# Fitting a nanobody to a hydrophobic patch on HypC

How does a binder grip a surface that offers mostly aromatic rings and aliphatic side chains? Burying such groups is favorable, but it takes a matching shape, and any polar atom buried with them needs a new partner. That is the problem posed by this site on HypC, a hydrogenase maturation factor from Pseudomonadota.

Target sequence: MCLAVPGRILSLTGDDPLRRVGRVDFGGVVKEINLAFTPQARVGDHVLAHVGFAISVIDPAEARAILRQLQDLDGARHTP

Starting nanobody: EVQLVESGGGLVQAGGSLRLSCVASGITLENLPLAWYRQPPGNERDWVATILDEFTNYADSVKGRFTVSRDNAKNTLYLQMNSLEPEDTATYYCWDHSHDIWGQGTLVTVSS

The predicted pose of the binder on its target:
């Protein structure tokens, strides 16, 4: 099973689409994501990320729906 | 040692179809982040399609007409191109992101 996690692009680095990386916000956690496979992506766009790559650009409604599903699968909040 | 070799290009009339192949040697394509790019005459190389595991992505200009796929048993990446338009004329390249390796290219010419 391969999961893809939605995030929002905060910034981009690199002039060449082949070398482009982005800082992507995953609900408050920011990670560097390879954007070579979504060269159309811009700051503010939502992407699905898989194994450190953005694999598609999605709209905000899709991102919210996927995040809700991931939160549901993660179950109840854990507090000691 | 490591090579990607494209084939399947040629001259085709608008509305036609072609299937491009990219055969790898010296590496195994399974699980690699792979892409097709194209370079129209006199222009820069443009992204066409990507494949990583079961996920695929396409440039808007080719979505619905082109399909990328991989046959792991044959160690081959494919690009099925349907409903070809003169604007699809370009040299098509496969790219292995992990090893930063390009094929030599295969020319596709779409005539009216």
């Amino acid at each position: 099973m391969c999961l893809a996690v939605p995030g929002r692009i905060l910034s981009l680095t690199g002039d060449d689409p082949l070398r482009r990386v982005g800082r992507v916000d995953f609900g408050g956690v920011v990670k560097e994501i390879n954007l070579a496979f979504t060269p159309q992506a811009r700051v503010g766009d939502h992407v699905l990320a898989h194994v450190g790559f953005a694999i598609s650009v999605i709209d905000p409604a899709e991102a919210r729906a996927i995040l809700r599903q991931l939160q549901d699968l993660d179950g109840a909040r854990h507090t000691p | 040692e490591v090579q990607l070799v494209e084939s399947g290009g040629g001259l085709v009339q608008a509305g036609g179809s072609l299937r491009l192949s990219c055969v790898a040697s010296g590496i195994t394509l399974e699980n690699l982040p792979l892409a097709w790019y194209r370079q129209p005459p006199g222009n820069e190389r443009d992204w066409v399609a990507t494949i990583l595991d079961e996920f695929t992505n396409y440039a808007d200009s080719v979505k619905g007409r082109f399909t990328v796929s991989r046959d792991n048993a044959k160690n081959t990446l494919y690009l099925q191109m349907n409903s070809l338009e003169p604007e699809d004329t370009a040299t098509y390249y496969c790219w292995d992101h992990s090893h930063d390796i390009w094929g030599q290219g295969t020319l596709v010419t779409v005539s009216s």

Every structure here, and every gain, loss or tie, is computed rather than measured. Residues are numbered sequentially along each chain, without an antibody scheme. Each round mutates the template, the best nanobody so far.

## Round 1: Asp53→Gly/Asn57→Arg

What happens when CDR2 loses an acid and gains a base?

Prediction: The mutant comes out behind. In the template, Asp53 hydrogen-bonds to the target's His50, and Asn57 to the backbone of its Phe37. The mutant cannot be placed reliably, so loss of these bonds is only a plausible explanation.

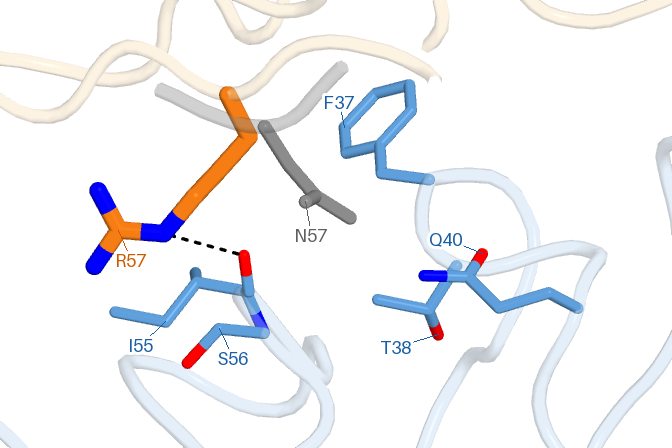
Asn57→Arg near target Phe37, Ile55 and Ser56, with the old side chain gray, the new one orange and target residues blue. Only one of the repeated predictions is pictured each time, with dashes for its possible hydrogen bonds; the text goes by what most predictions agree on, which may be fewer bonds.

## Round 2: Ser98→Asp

Does a negative charge in CDR3 matter?

Prediction: The two designs finish about level, and the template stays. Ser98 has no lasting contact with HypC, and aspartate only grazes the target's Phe53, so little seems to be at stake.

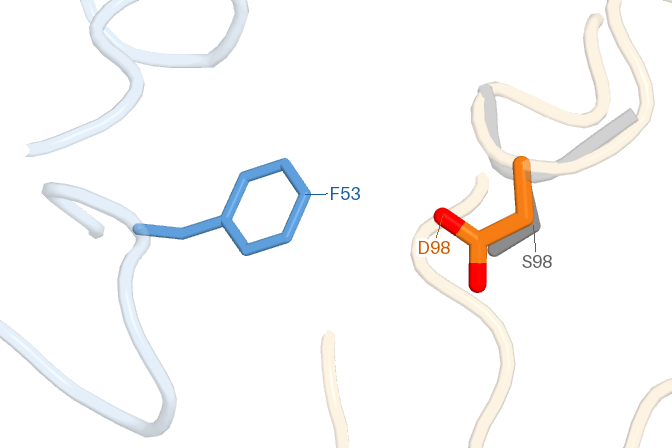
Ser98→Asp beside target Phe53.

## Round 3: Thr50→Met

What does a longer, less polar side chain do in CDR2?

Prediction: This design is predicted to bind more tightly and becomes the template. Threonine touches only the target's Phe37, whereas methionine also reaches its Ile55, probably burying more hydrophobic surface. Other contacts shift too: the binder's Trp47 now meets Phe37, and its Asn57 moves its hydrogen bond to the backbone of target Ile55.

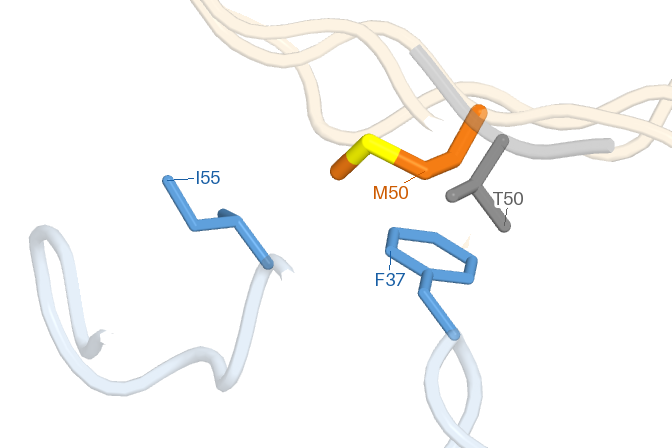
Thr50→Met with target Phe37 and Ile55.

## Round 4: Glu54→Arg/Asn57→Gln

Suppose CDR2 reverses a charge and lengthens an amide: what follows?

Prediction: The pair falls far behind. Glu54 lies against the target's Cys2, and Asn57 bonds to the target backbone, an interaction that an extra methylene could upset. With no dependable model of the mutant complex, neither mutation can be singled out.

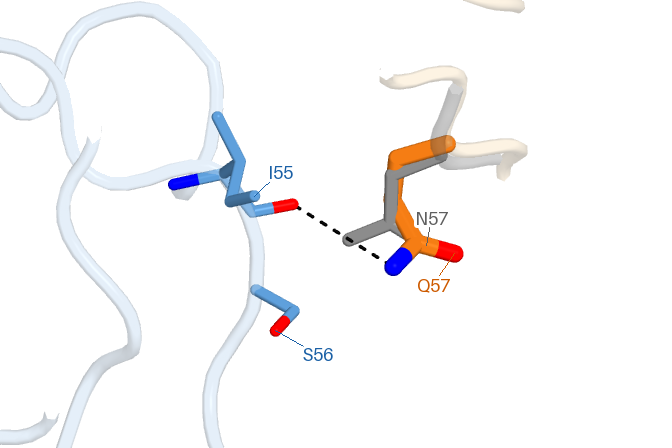
Asn57→Gln with target Ile55 and Ser56.

## Round 5: Phe55→Ile

How does a branched hydrophobe compare with a ring in CDR2?

Prediction: Binding is expected to be much weaker. The binder's Phe55 spans Cys2, Ala4, His50 and Ile55 of the target. A smaller side chain presumably cannot cover that spread, although the mutant's position on HypC is uncertain.

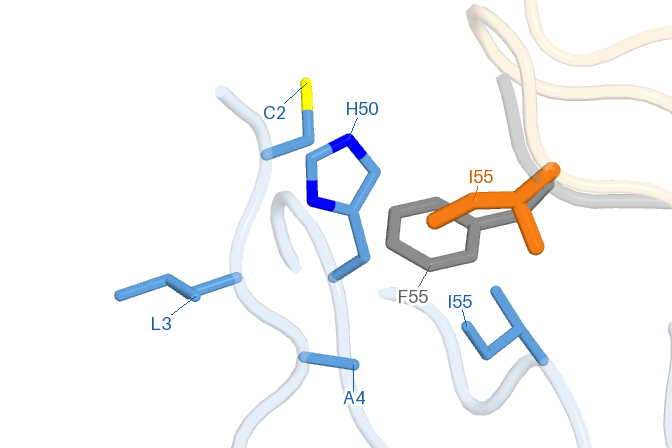
The binder's Phe55→Ile among target Cys2, Ala4, His50 and Ile55.

## Round 6: Asp53→Met/His97→Ser

What if CDR2 takes a methionine while CDR3 takes a serine?

Prediction: This variant trails by a wide margin. Asp53 hydrogen-bonds to target His50, and His97 to target Asn34 while resting on Phe53. Methionine merely brushes the target's Cys2 and His50, and serine meets only its Phe37. Both bonds disappear, and either loss could contribute.

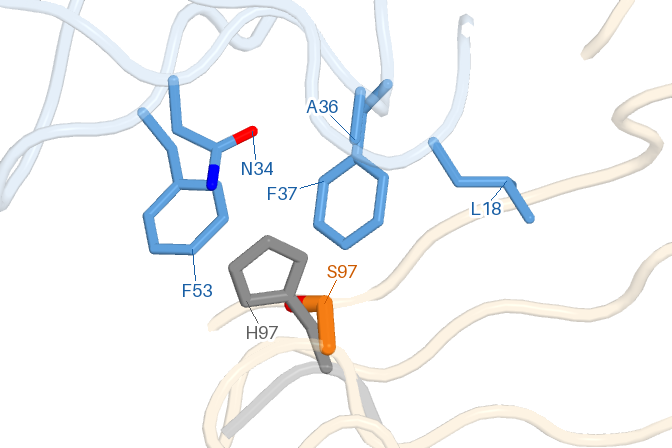
His97→Ser with target Asn34, Phe37 and Phe53.

## Round 7: Ala35→Leu

What comes of enlarging a small CDR1 side chain?

Prediction: The nanobody is predicted to bind far more weakly. Leucine touches the target's Phe37 just as alanine does, but the binder's Trp95 loses that ring, and its His97 stops packing against target Asn34. The added bulk seems to crowd its neighbors.

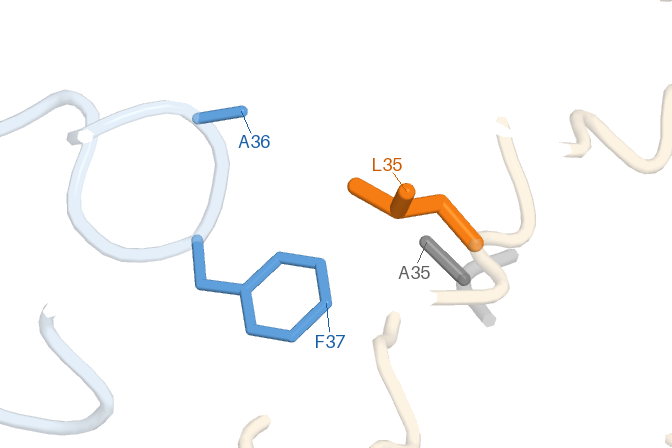
Ala35→Leu beside target Ala36 and Phe37.

## Round 8: His97→Lys

How does a flexible cation fare in place of this CDR3 ring?

Prediction: Lysine comes out behind. It lies along the target's Ala36, Phe37 and Phe53 but lacks histidine's hydrogen bond to Asn34. A likely cost is holding a charge beside nonpolar groups that cannot compensate it.

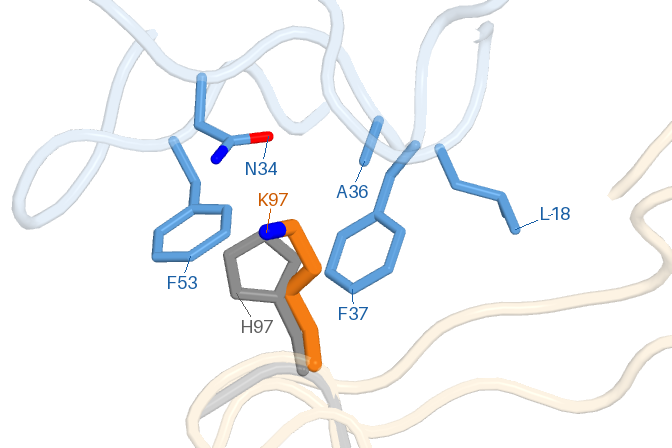
His97→Lys with target Asn34, Ala36, Phe37 and Phe53.

## Round 9: Met50→Ser

What would a small hydroxyl side chain do at this CDR2 position?

Prediction: Modelled binding weakens. Serine hydrogen-bonds to the backbone of target Phe37, as the binder's Asn57 does once more, but it cannot reach target Ile55. With both serine and threonine behind methionine, hydrophobic reach appears to be worth more here than an added hydrogen bond.

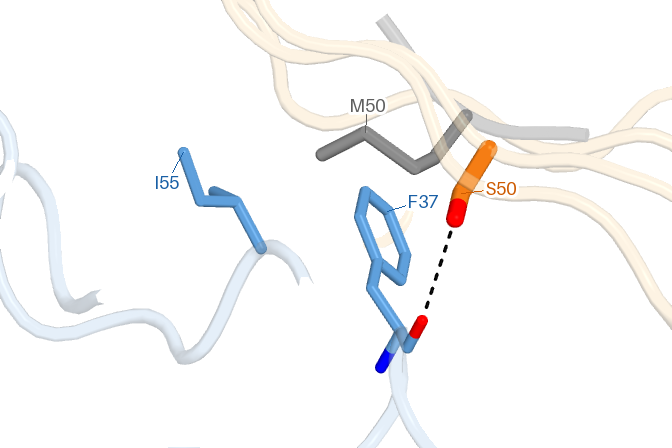
Met50→Ser with target Phe37 and Ile55.

## Round 10: Pro33→Val

Does it matter if CDR1 swaps proline for a hydrophobe of similar size?

Prediction: Valine lands far behind. Both residues contact the target's Phe37 and Phe53, though the binder's Met50 loses its hold on target Ile55. That hardly explains so large a drop; proline may also be fixing the local backbone shape.

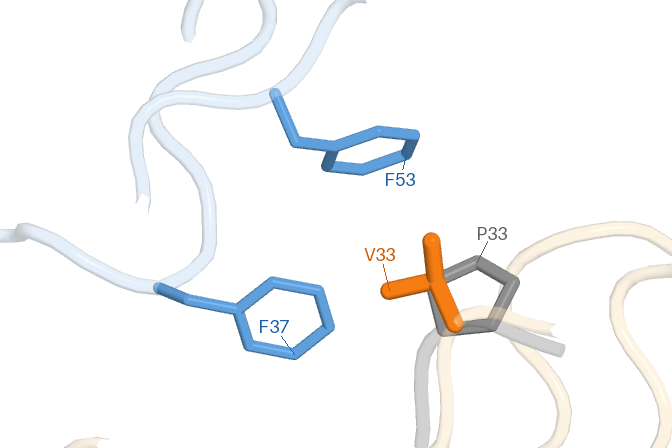
Pro33→Val against target Phe37 and Phe53.

## Round 11: Asp53→Leu

What happens if this CDR2 residue keeps its branched shape but loses its charge?

Prediction: The mutant is expected to bind more weakly. Leucine still leans on the target's His50 but cannot hydrogen-bond to it. Glycine and methionine, tried here in pairs, also lack a suitable polar group, which suggests that the bond matters.

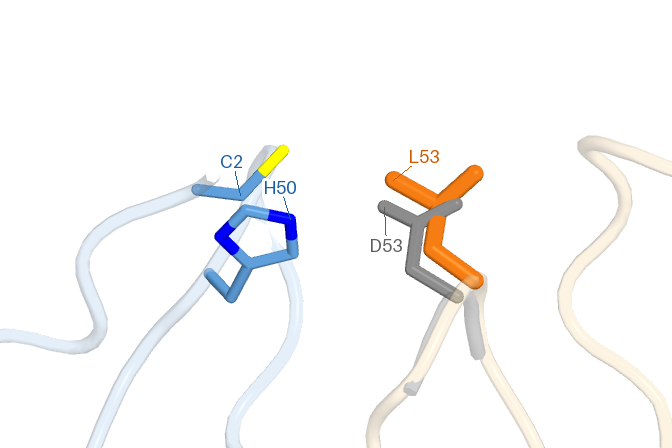
Asp53→Leu with target Cys2 and His50.

## Round 12: Asp100→Glu

What is one more methylene worth on a CDR3 acid?

Prediction: Essentially nothing changes, and Asp100 stays. Aspartate scarcely reaches the target's Arg19, while glutamate forms a salt bridge with it. However, the binder's Trp95 and His97 lose packing on target Phe37 and Asn34, respectively. The effects may cancel, or the bridge may add little in competition with water.

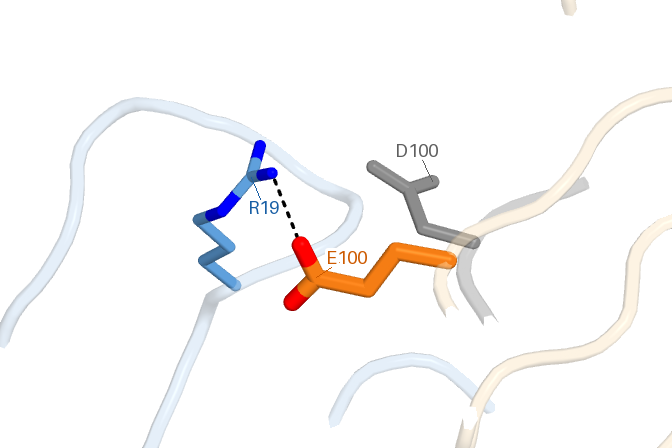
Asp100→Glu beside target Arg19.

## Round 13: Pro33→Leu/Asn57→Leu

How does the design respond to a leucine in both CDR1 and CDR2?

Prediction: It comes out far behind, with no trustworthy binding geometry. The mutations remove a proline that sits on the target's Phe37 and Phe53, and an amide that bonds to the target backbone. Their separate costs are unknown.

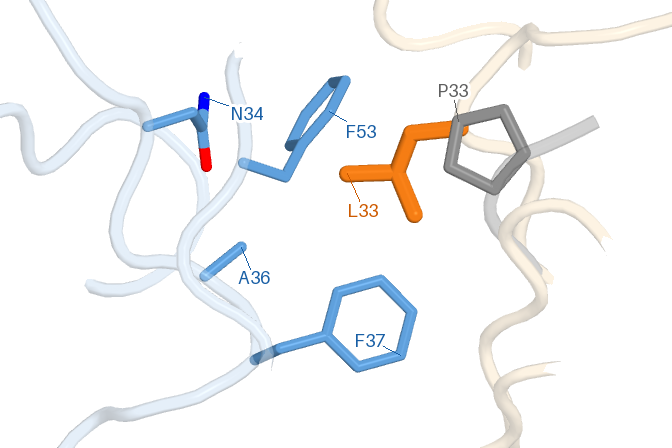
Pro33→Leu with target Asn34, Ala36, Phe37 and Phe53.

## Round 14: Leu52→Asn

What if a CDR2 leucine gives way to an amide of similar size?

Prediction: Computed binding is much weaker. Leucine nestles against the target's His50, Val51 and Phe53, whereas asparagine only skims His50 and Phe53. This patch apparently prefers a nonpolar partner.

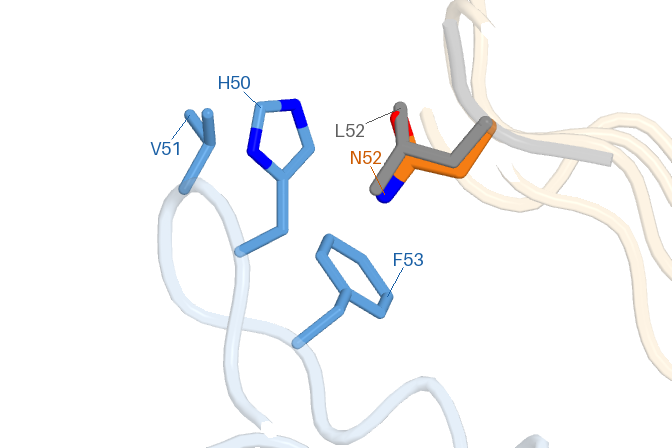
Leu52→Asn with target His50, Val51 and Phe53.

## Round 15: Leu52→Tyr/Ser98→Asp

And an aromatic ring at that position, together with an acid in CDR3?

Prediction: The pair comes out ahead, and both mutations enter the template. Tyrosine meets the same target residues as leucine, His50, Val51 and Phe53, while Asp98 makes only glancing contact with Phe53. Ser98→Asp alone is neutral on the earlier template, so tyrosine is the likelier cause, perhaps because its broad face suits the target's rings.

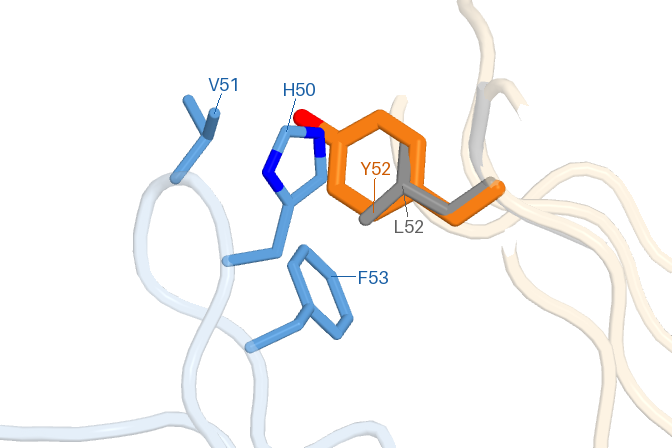
Leu52→Tyr with target His50, Val51 and Phe53.

## Round 16: Tyr52→Ile/Phe55→Ser

What follows when both CDR2 rings become smaller side chains?

Prediction: The design is predicted to bind far more weakly. Together the rings cover the target's Cys2, Ala4, His50, Val51, Phe53 and Ile55. No convincing complex emerges without them, plausibly because so much packing surface is gone.

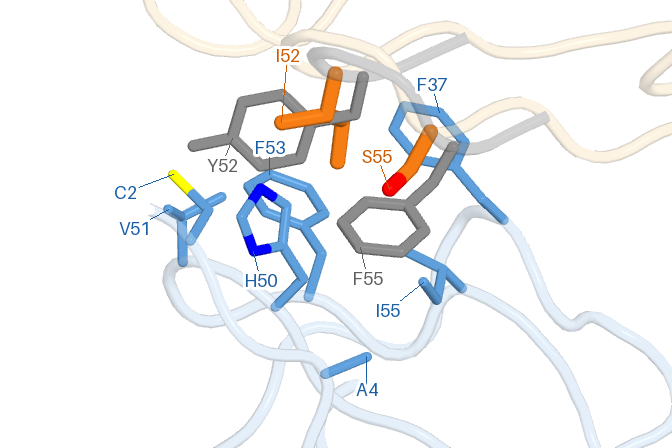
Tyr52→Ile/Phe55→Ser with target Cys2, Ala4, His50, Val51, Phe53 and Ile55.

## Round 17: Trp95→Met

What happens when a bulky CDR3 ring becomes a slender chain?

Prediction: Methionine comes out ahead and joins the template. Tryptophan contacts the target's Leu18 and Phe37; methionine makes no persistent contact, but the binder's His97 gains one with Phe37. Removing bulk may let that neighbor settle, though the contacts explain the gain only partly.

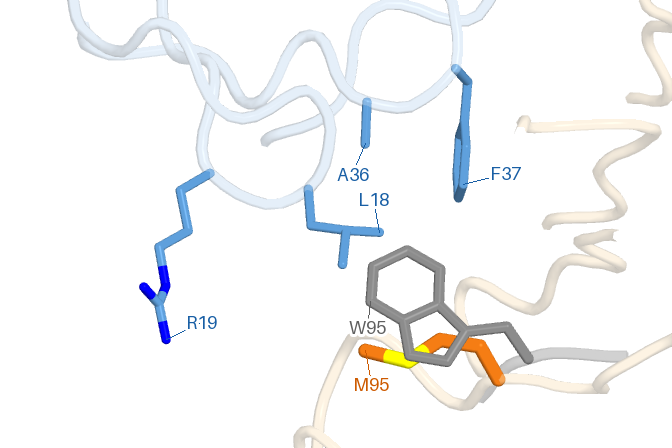
Trp95→Met with target Leu18, Arg19, Ala36 and Phe37.

## Round 18: Tyr52→Ile/Glu54→Trp

What if CDR2 gives up a ring at one position and acquires one nearby?

Prediction: The variant drops far behind and is set aside. Isoleucine touches the target's Phe37, His50 and Phe53 but loses Val51, whose backbone accepts a hydrogen bond from Tyr52 or donates one to it in this template. Tryptophan, like glutamate, meets only target Cys2, and the binder's Asp53 loses packing against His50. Either mutation could be responsible.

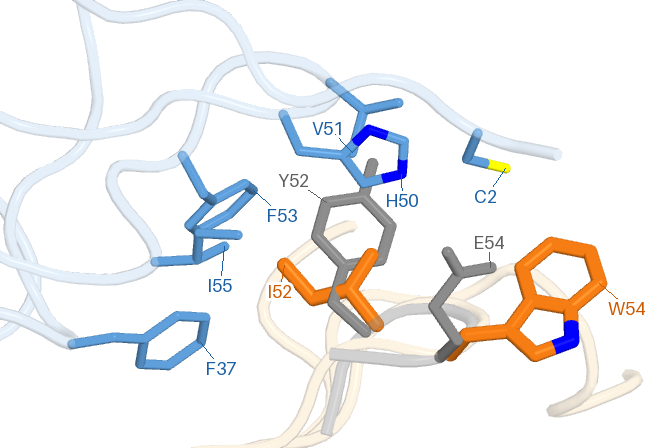
Tyr52→Ile/Glu54→Trp with target Cys2, Phe37, His50, Val51 and Phe53.

## What does HypC want from a binder?

The best design is the template from round 17, carrying Thr50→Met/Leu52→Tyr/Trp95→Met/Ser98→Asp. It is predicted to bind much more tightly than the starting nanobody, and its interface is modelled with confidence.

Final sequence: EVQLVESGGGLVQAGGSLRLSCVASGITLENLPLAWYRQPPGNERDWVAMIYDEFTNYADSVKGRFTVSRDNAKNTLYLQMNSLEPEDTATYYCMDHDHDIWGQGTLVTVSS

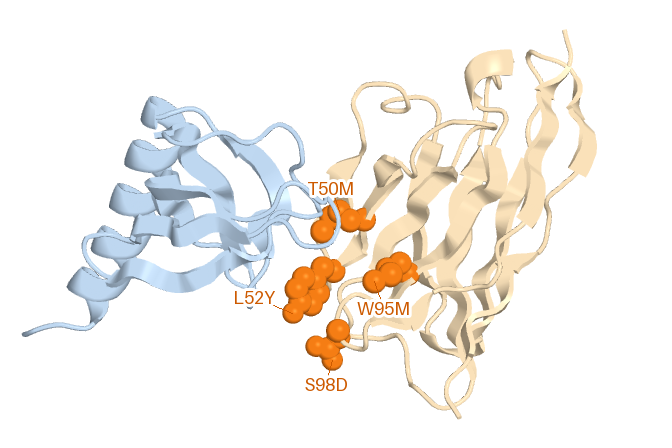
The whole final complex, with the target pale blue, the binder pale orange and the side chains that differ from the start as orange spheres.

The predictions favor a close, largely nonpolar fit around the target's Phe37 and Phe53. On the binder, that means proline at 33, a small residue at 35, a long hydrophobe at 50 that also reaches target Ile55, histidine over lysine at 97, and methionine over tryptophan at 95. Framework aromatics, never varied here, complete the surface: Tyr37 and Trp102 on target Leu18, and Trp47 on target Phe37 and Pro39.

Around the target's His50, they favor aromatic rings at binder positions 52 and 55 and a hydrogen-bonding aspartate at 53. The binder's Asn57 also looks worth keeping for its bond to the target backbone, although it is only ever changed in pairs. New acidic side chains at 98 and 100 make little difference alone. The changes to avoid, by these predictions, are crowding position 35, replacing Pro33, shrinking the hydrophobic side chains of CDR2 or making them polar, and trading Asp53's hydrogen bond for packing alone.